Changes to an antibody Fv against a Parabacteroides DUF4248 domain-containing protein

Target sequence: MTDEKRKIERAWGYQELALKYFPDSKPECASVQLRRWIKLSGELTARLTACGWRPGRKVLTPRQVACIVDHLGEP

Starting Fv: VH: QVQLQQSGPELEKPGASVKISCKASGYTSTPQVINWVKQSHGKSLEWIGLILLNDGGTSYNQKFRGKATLTVDKSSSTAYMDLLSLTSEDSAVYFCARLKIVGQSFDYWGSGTPVTVSS VL: DIELTQSPAIMSASPGEKVTMTCSASSSVGYLHWYQQKSGTSPKRWIYDTSKLASGVPGRFSGSGSGNSYSLTISSVEAEDDATYYCQQSSGLLSTFGSGTKVEIK

Structure prediction before any mutation:
Amino acid sequence: MTDEKRKIERAWGYQELALKYFPDSKPECASVQLRRWIKLSGELTARLTACGWRPGRKVLTPRQVACIVDHLGEP
Amino acid sequence: QVQLQQSGPELEKPGASVKISCKASGYTSTPQVINWVKQSHGKSLEWIGLILLNDGGTSYNQKFRGKATLTVDKSSSTAYMDLLSLTSEDSAVYFCARLKIVGQSFDYWGSGTPVTVSS
Amino acid sequence: DIELTQSPAIMSASPGEKVTMTCSASSSVGYLHWYQQKSGTSPKRWIYDTSKLASGVPGRFSGSGSGNSYSLTISSVEAEDDATYYCQQSSGLLSTFGSGTKVEIK
């Protein structure tokens, strides 16, 4: 209910978000898997880059989190 | 709530190509990840590949590289699969299915498109 | 490539019997999913994330397992359970199905 709004309204750890998408994976594996999905989407990659994100960043801004959720769906 | 509407049965000759479609409809707030699955003669399911409806990113089973090509018309929310150089081994029912990224299960399935390649 | 091996390929059961089928992965997987397919229809998601029942699935169904060994159990089969059951997993951007277990209810 309000969880989606809270996700967008704060910064997230990249690995923190990845574990929400892939909760049974080891943290490093979840991070790799999320990156695969981001890379698969050329539009998402472009939008994240325009928002200042680069591969390897450990913290995502609220706008970057919103971009990911918008393209990949709610975790 | 989500529906996947597949094109109708196809009958083709060996060596021909066929293009089948899967239109995503119904209310949804999330992008669609459409997967294609082959089922030969009502037996095993074989995963062919996936495509993102919003920008056409694809991932393929290596067995189907060169056989299947996945494309998308973003404006109509329609995924397409082209099957090339048809042989009798391509005779099957082809399903599209939506993959839910969280957990990576197939939560909605189309009704299937029978493709028959006559000898 | 991860291979999923289902056993048995075919089984028969009488109403009321307990039925268990297995899905073995060639290497460890995180989650395993099960689909029910009745003759002439599309598969339906049946059990997902190893043990969660999809909407409308009767409580007599259960799923369990971890690593590379998973099972689907029907505690007391009914005539409507006559179907083929497939396991599925995804790793990376690739998905794999098992060969299926056909359950015939006498």

The site spans helices and loops around target Y21–D24, Q33–E43 and D70–P75. Heavy CDR-H3 and light CDR-L3 meet at target W37, with heavy CDR-H2 beside target L40–E43. Numbering is sequential along each chain. All structures, and every gain, loss or tie, are computed rather than measured. Each design is compared with the template, the best so far, initially the starting Fv.

The first design combines heavy N54→L, heavy G57→W and light Y31→M. Heavy N54 grazes target E43 and H71, heavy G57 grazes target L40, and light Y31 packs and hydrogen-bonds with target D24. The predicted effect on binding is strongly unfavorable. No reliable pose emerges, so the cause is unclear.

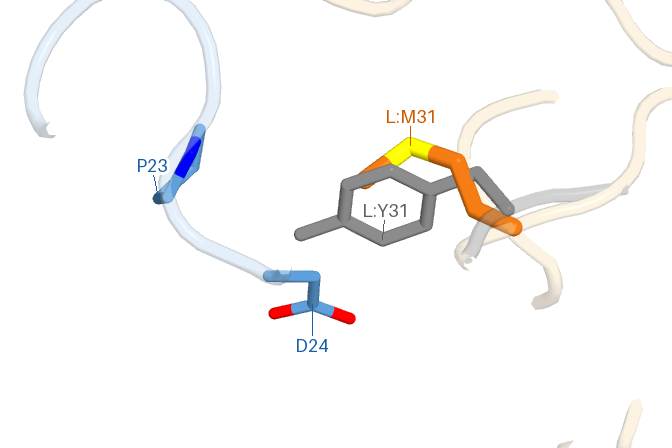
Light Y31→M, overlaid on the earlier pose near target P23 and D24, with the old side chain gray, the new orange and the target blue. The close-ups each come from a single predicted structure, whose polar contacts are dashed; the text follows the consensus of the predictions, so the two can differ.

Next come heavy D55→R, light G92→P and light L93→E. Heavy D55 hydrogen-bonds to target S41 and the G42–E43 backbone, light G92's backbone bonds to target Q33, and light L93 rests against target R36, W37 and L40. Predicted binding falls below the template's. The arginine forms salt bridges with target E43 and D70 but nears target R47, the proline touches target R36 and W37, and the glutamate pairs with target R36. These gains apparently cannot replace the lost hydrogen bonds and leucine packing.

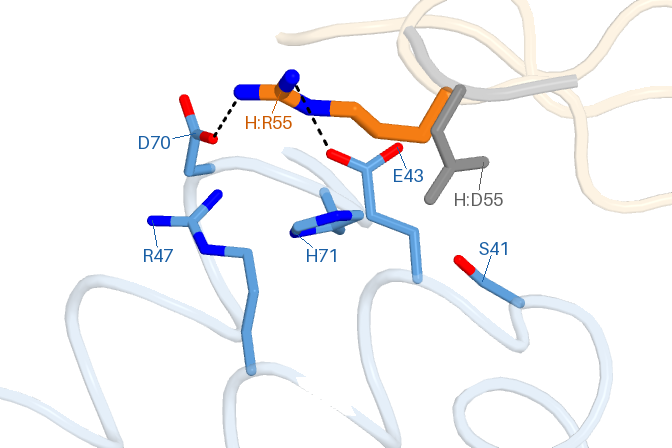
Heavy D55→R in the new pose, with target S41, E43, R47, D70 and H71.

Heavy L52→G, heavy N54→Q and light L93→I alter a leucine against target L40 and S41, the asparagine near target E43 and H71, and the leucine against target R36, W37 and L40. Together they produce a large predicted loss in binding. Disturbed packing is plausible, but there is no dependable pose to check.

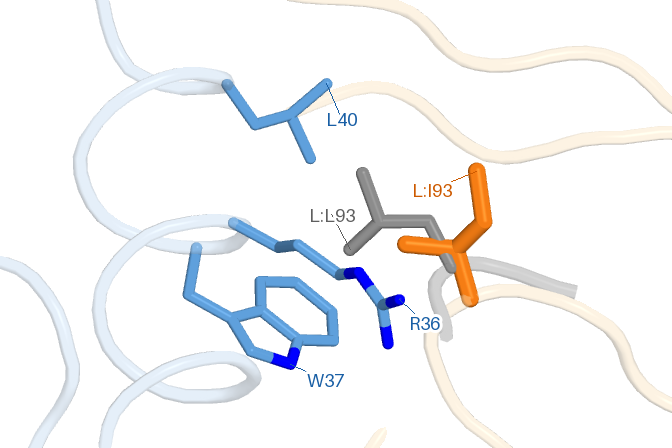
Light L93→I, overlaid on the earlier pose by target R36, W37 and L40.

Another design joins heavy T30→E, D55→N and I101→M. The original residues touch target G73, target S41–E43, and target F22, W37 and L72, respectively. Predicted affinity goes down sharply. The pose is too uncertain to single out a cause.

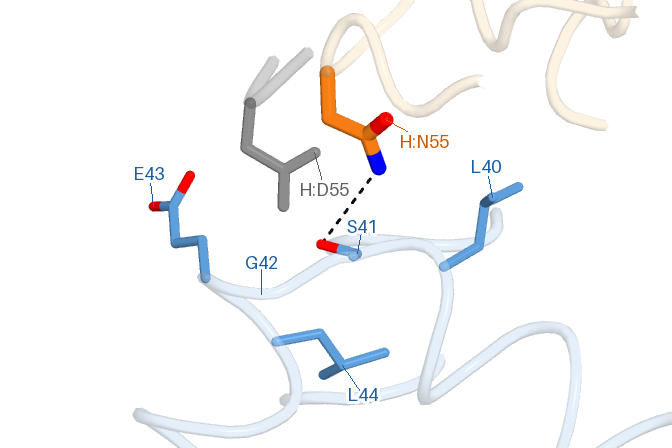
Heavy D55→N beside target L40 through L44.

Heavy S59→Y enlarges a residue that only brushes target L40. Its predicted effect on binding is about neutral, and the template stays. Tyrosine makes the same marginal contact, suggesting a peripheral position.

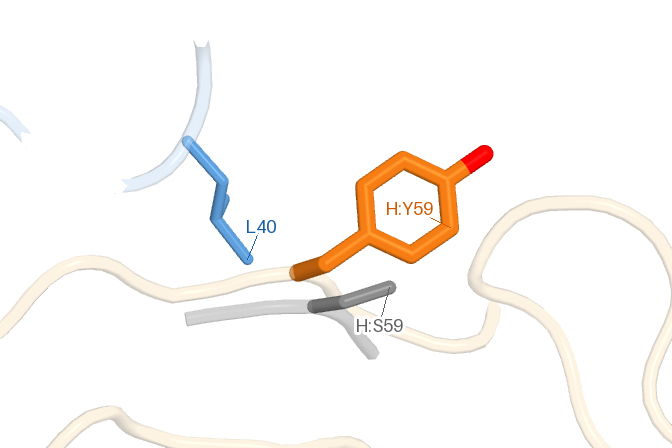
Heavy S59→Y near target L40.

Heavy V102→R replaces a valine lying against target Y21 and P75. It is predicted to improve binding and enters the template. Arginine keeps the target P75 contact and hydrogen-bonds to the target K20 backbone. Its long stem and polar tip probably suit a surface offering both packing and backbone oxygen.

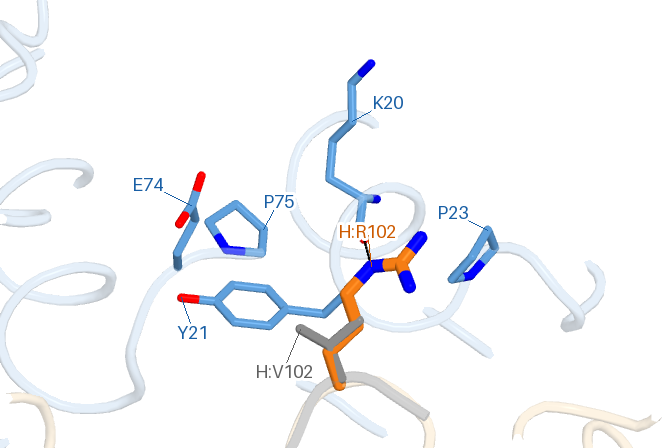
Heavy V102→R with target K20, Y21, P23, E74 and P75.

Heavy L52→S shortens the side chain covering target L40 and S41. The computed call is strongly unfavorable. Serine holds no stable contact with the target, suggesting that leucine's reach and nonpolar bulk matter here.

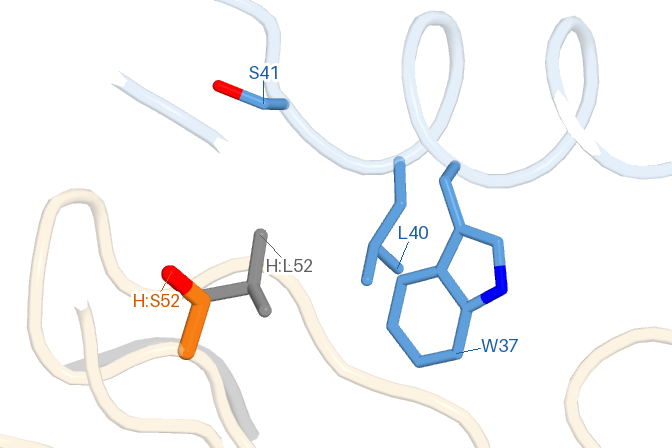
Heavy L52→S with target W37, L40 and S41.

Heavy L52→I, D55→E and G103→P come together. The leucine covers target L40 and S41, the aspartate bonds to target S41–E43, and the glycine skims target Y21. This design is predicted to bind far less well than the template, and yields no trustworthy pose. Isoleucine's branching or proline's rigidity could interfere, but no change is isolated.

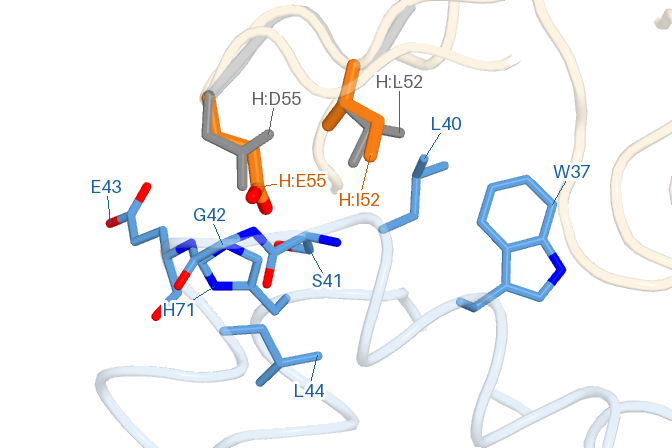
Heavy L52→I and D55→E, overlaid on the earlier pose near target W37, L40–L44 and H71.

Light G30→D, Y31→R and G92→T are tried as a set. Light G30 and Y31 sit by target D24, the tyrosine also touching target P23, while light G92 bonds to target Q33. They produce no clear net change in predicted binding, and are not kept. The aspartate and arginine hydrogen-bond to target S25 instead, while threonine retains the backbone bond and touches target R36. Gains and losses may cancel.

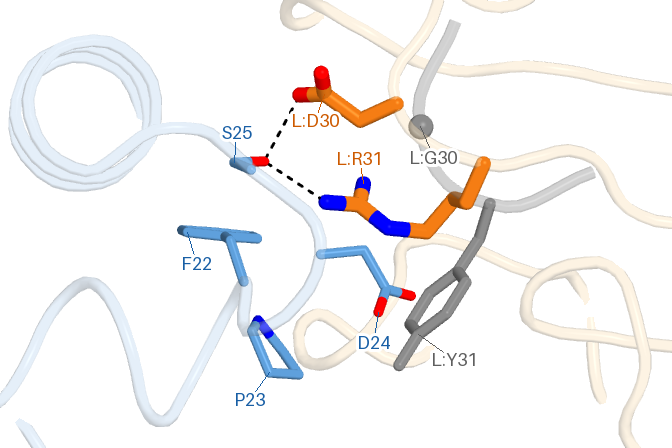
Light G30→D and Y31→R along target F22 through S25.

Light G92→K adds a side chain where the backbone bonds to target Q33. Modelled affinity goes down. The bond survives, but lysine lies against target R36, so repulsion between positive charges is the likely cost.

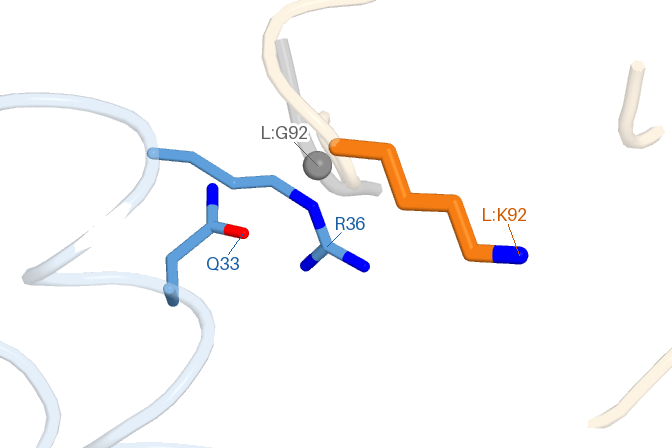
Light G92→K with target Q33 and R36.

Heavy Q104→L replaces a glutamine that packs against target F22 and W37 and hydrogen-bonds to target Q33 and W37. Binding is predicted to weaken greatly. Leucine preserves the packing but cannot make the hydrogen bonds, which suggests that this aromatic patch also needs a polar partner.

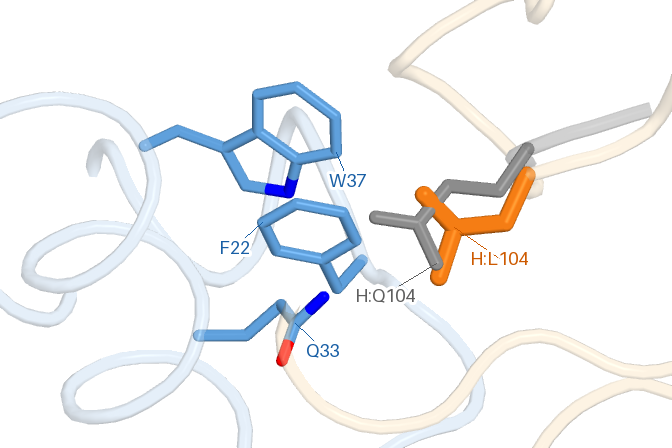
Heavy Q104→L with target F22, Q33 and W37.

Heavy R102→I changes the residue that reaches the target K20 backbone and P75. The predicted effect is strongly unfavorable. Isoleucine touches target Y21, E74 and P75 without that backbone bond, and heavy Q104 loses its target F22 packing and W37 hydrogen bond. Like valine, it seems a poorer fit than arginine, and it may displace the loop.

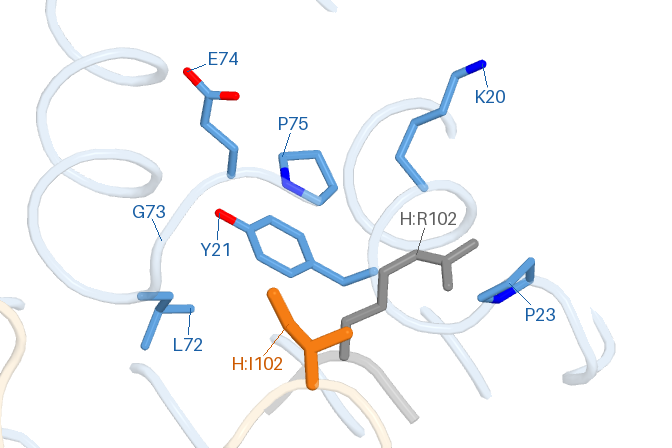
Heavy R102→I with target K20, Y21, P23 and L72–P75.

Light L93→V trims the side chain spanning target R36, W37 and L40. The variant underperforms the template in predicted binding. Valine reaches only target W37 and is probably too short. New packing of heavy L50 on that tryptophan does not appear to compensate.

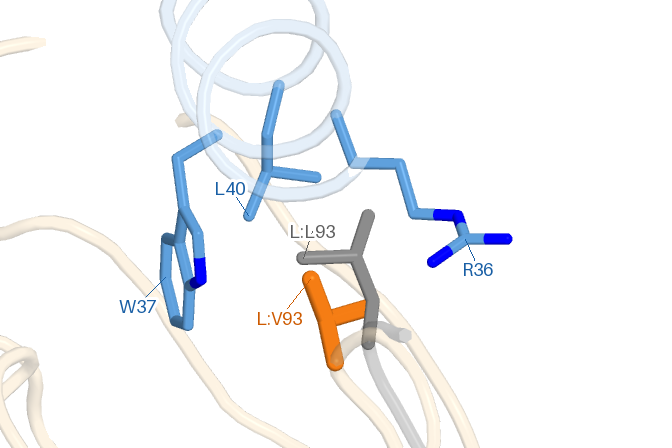
Light L93→V with target R36, W37 and L40.

Heavy I101→S puts a small polar residue in place of one nestled against target F22, W37 and L72. It produces a large loss in computed binding, with no credible pose. The likely reason is that serine leaves this hydrophobic patch unfilled.

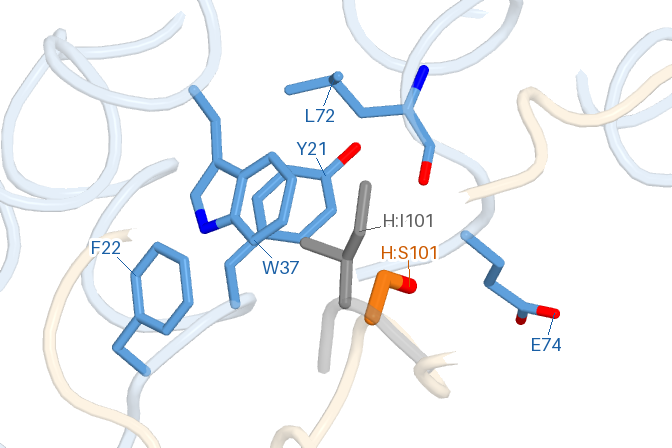
Heavy I101→S, overlaid on the earlier pose near target Y21, F22, W37, L72 and E74.

Light Y31→S removes a ring resting on target P23 and D24, at a position whose backbone bonds to target D24. Predicted affinity goes up, and the change joins the template. Serine only packs on target D24, but heavy G103 gains a backbone-to-backbone hydrogen bond with target Y21, and heavy Q104 packs on target Q33. The smaller residue may let CDR-H3 settle closer.

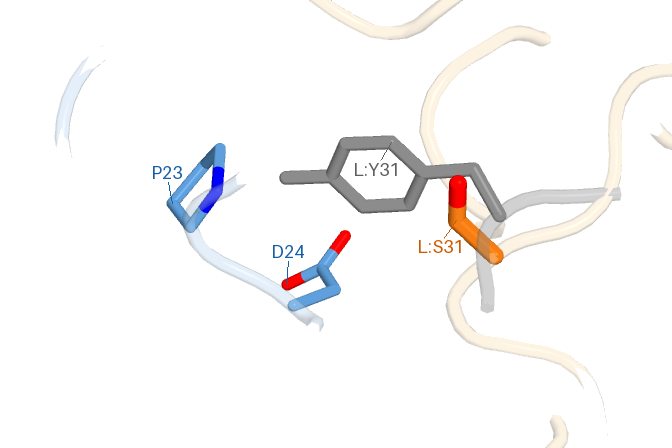
Light Y31→S with target P23 and D24.

Heavy P31→L, D55→E and Q104→E alter the proline against target H71, the aspartate bonded to target S41–E43, and the glutamine bonded to target Q33 and W37. The set is predicted to improve binding and is carried forward. Heavy L31, with the backbone NH that proline lacks, forms a main-chain hydrogen bond with target H71. Heavy E55 keeps the aspartate's bonds and also reaches target H71, despite the nearby negative charge of target E43. Heavy E104 preserves the glutamine's bonds. The added bonds may outweigh losing the heavy K74 salt bridge to target E43 and heavy I101 packing on target F22. No single change can be credited, and heavy D55→E also appeared in a much poorer design.

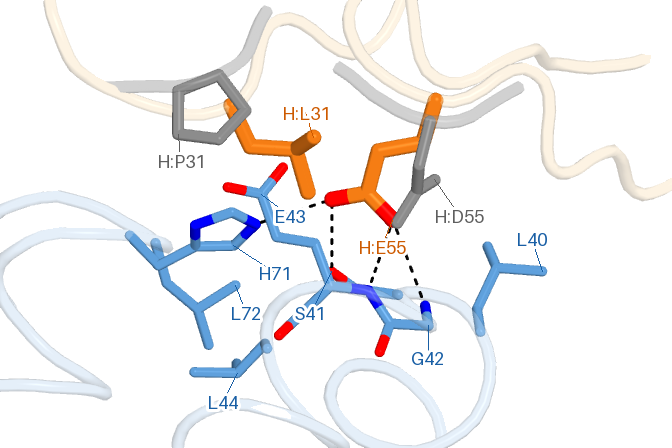
Heavy D55→E and P31→L with target L40–L44, H71 and L72.

This design is the best overall, with a confidently modelled interface and predicted binding far above the start. It carries heavy P31→L, D55→E, V102→R and Q104→E, and light Y31→S.

Final Fv: VH: QVQLQQSGPELEKPGASVKISCKASGYTSTLQVINWVKQSHGKSLEWIGLILLNEGGTSYNQKFRGKATLTVDKSSSTAYMDLLSLTSEDSAVYFCARLKIRGESFDYWGSGTPVTVSS VL: DIELTQSPAIMSASPGEKVTMTCSASSSVGSLHWYQQKSGTSPKRWIYDTSKLASGVPGRFSGSGSGNSYSLTISSVEAEDDATYYCQQSSGLLSTFGSGTKVEIK

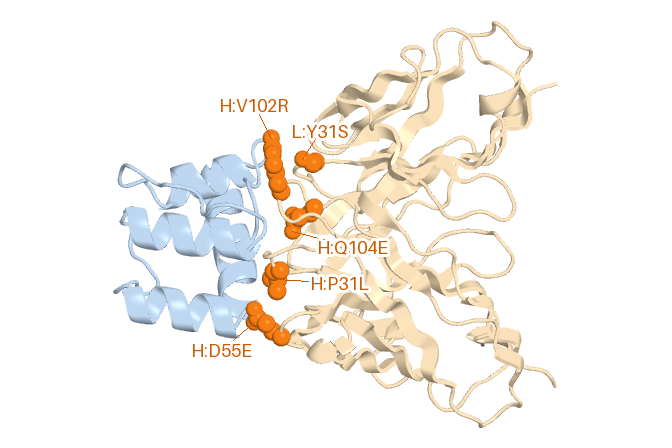
The final complex, target pale blue and binder pale orange, with changed side chains as orange spheres.

The predictions favor a hydrophobic core around target W37 and L40, supplied by heavy I101, heavy L52 and light L93 and flanked by heavy V33 and L99. Beside it, they favor glutamine or glutamate at heavy 104 to hydrogen-bond with target Q33 and W37. Arginine is preferred at heavy 102, although in the final model it packs on target Y21, P23 and P75 without the K20 bond. Light 31 does best as a small serine. With less certainty, they favor an acidic hydrogen-bond acceptor at heavy 55 for target S41–E43, and a free backbone NH at heavy 31 for target H71. They disfavor shrinking the core side chains, placing aliphatic residues at heavy 102 or 104, and putting a positive charge at light 92 beside target R36.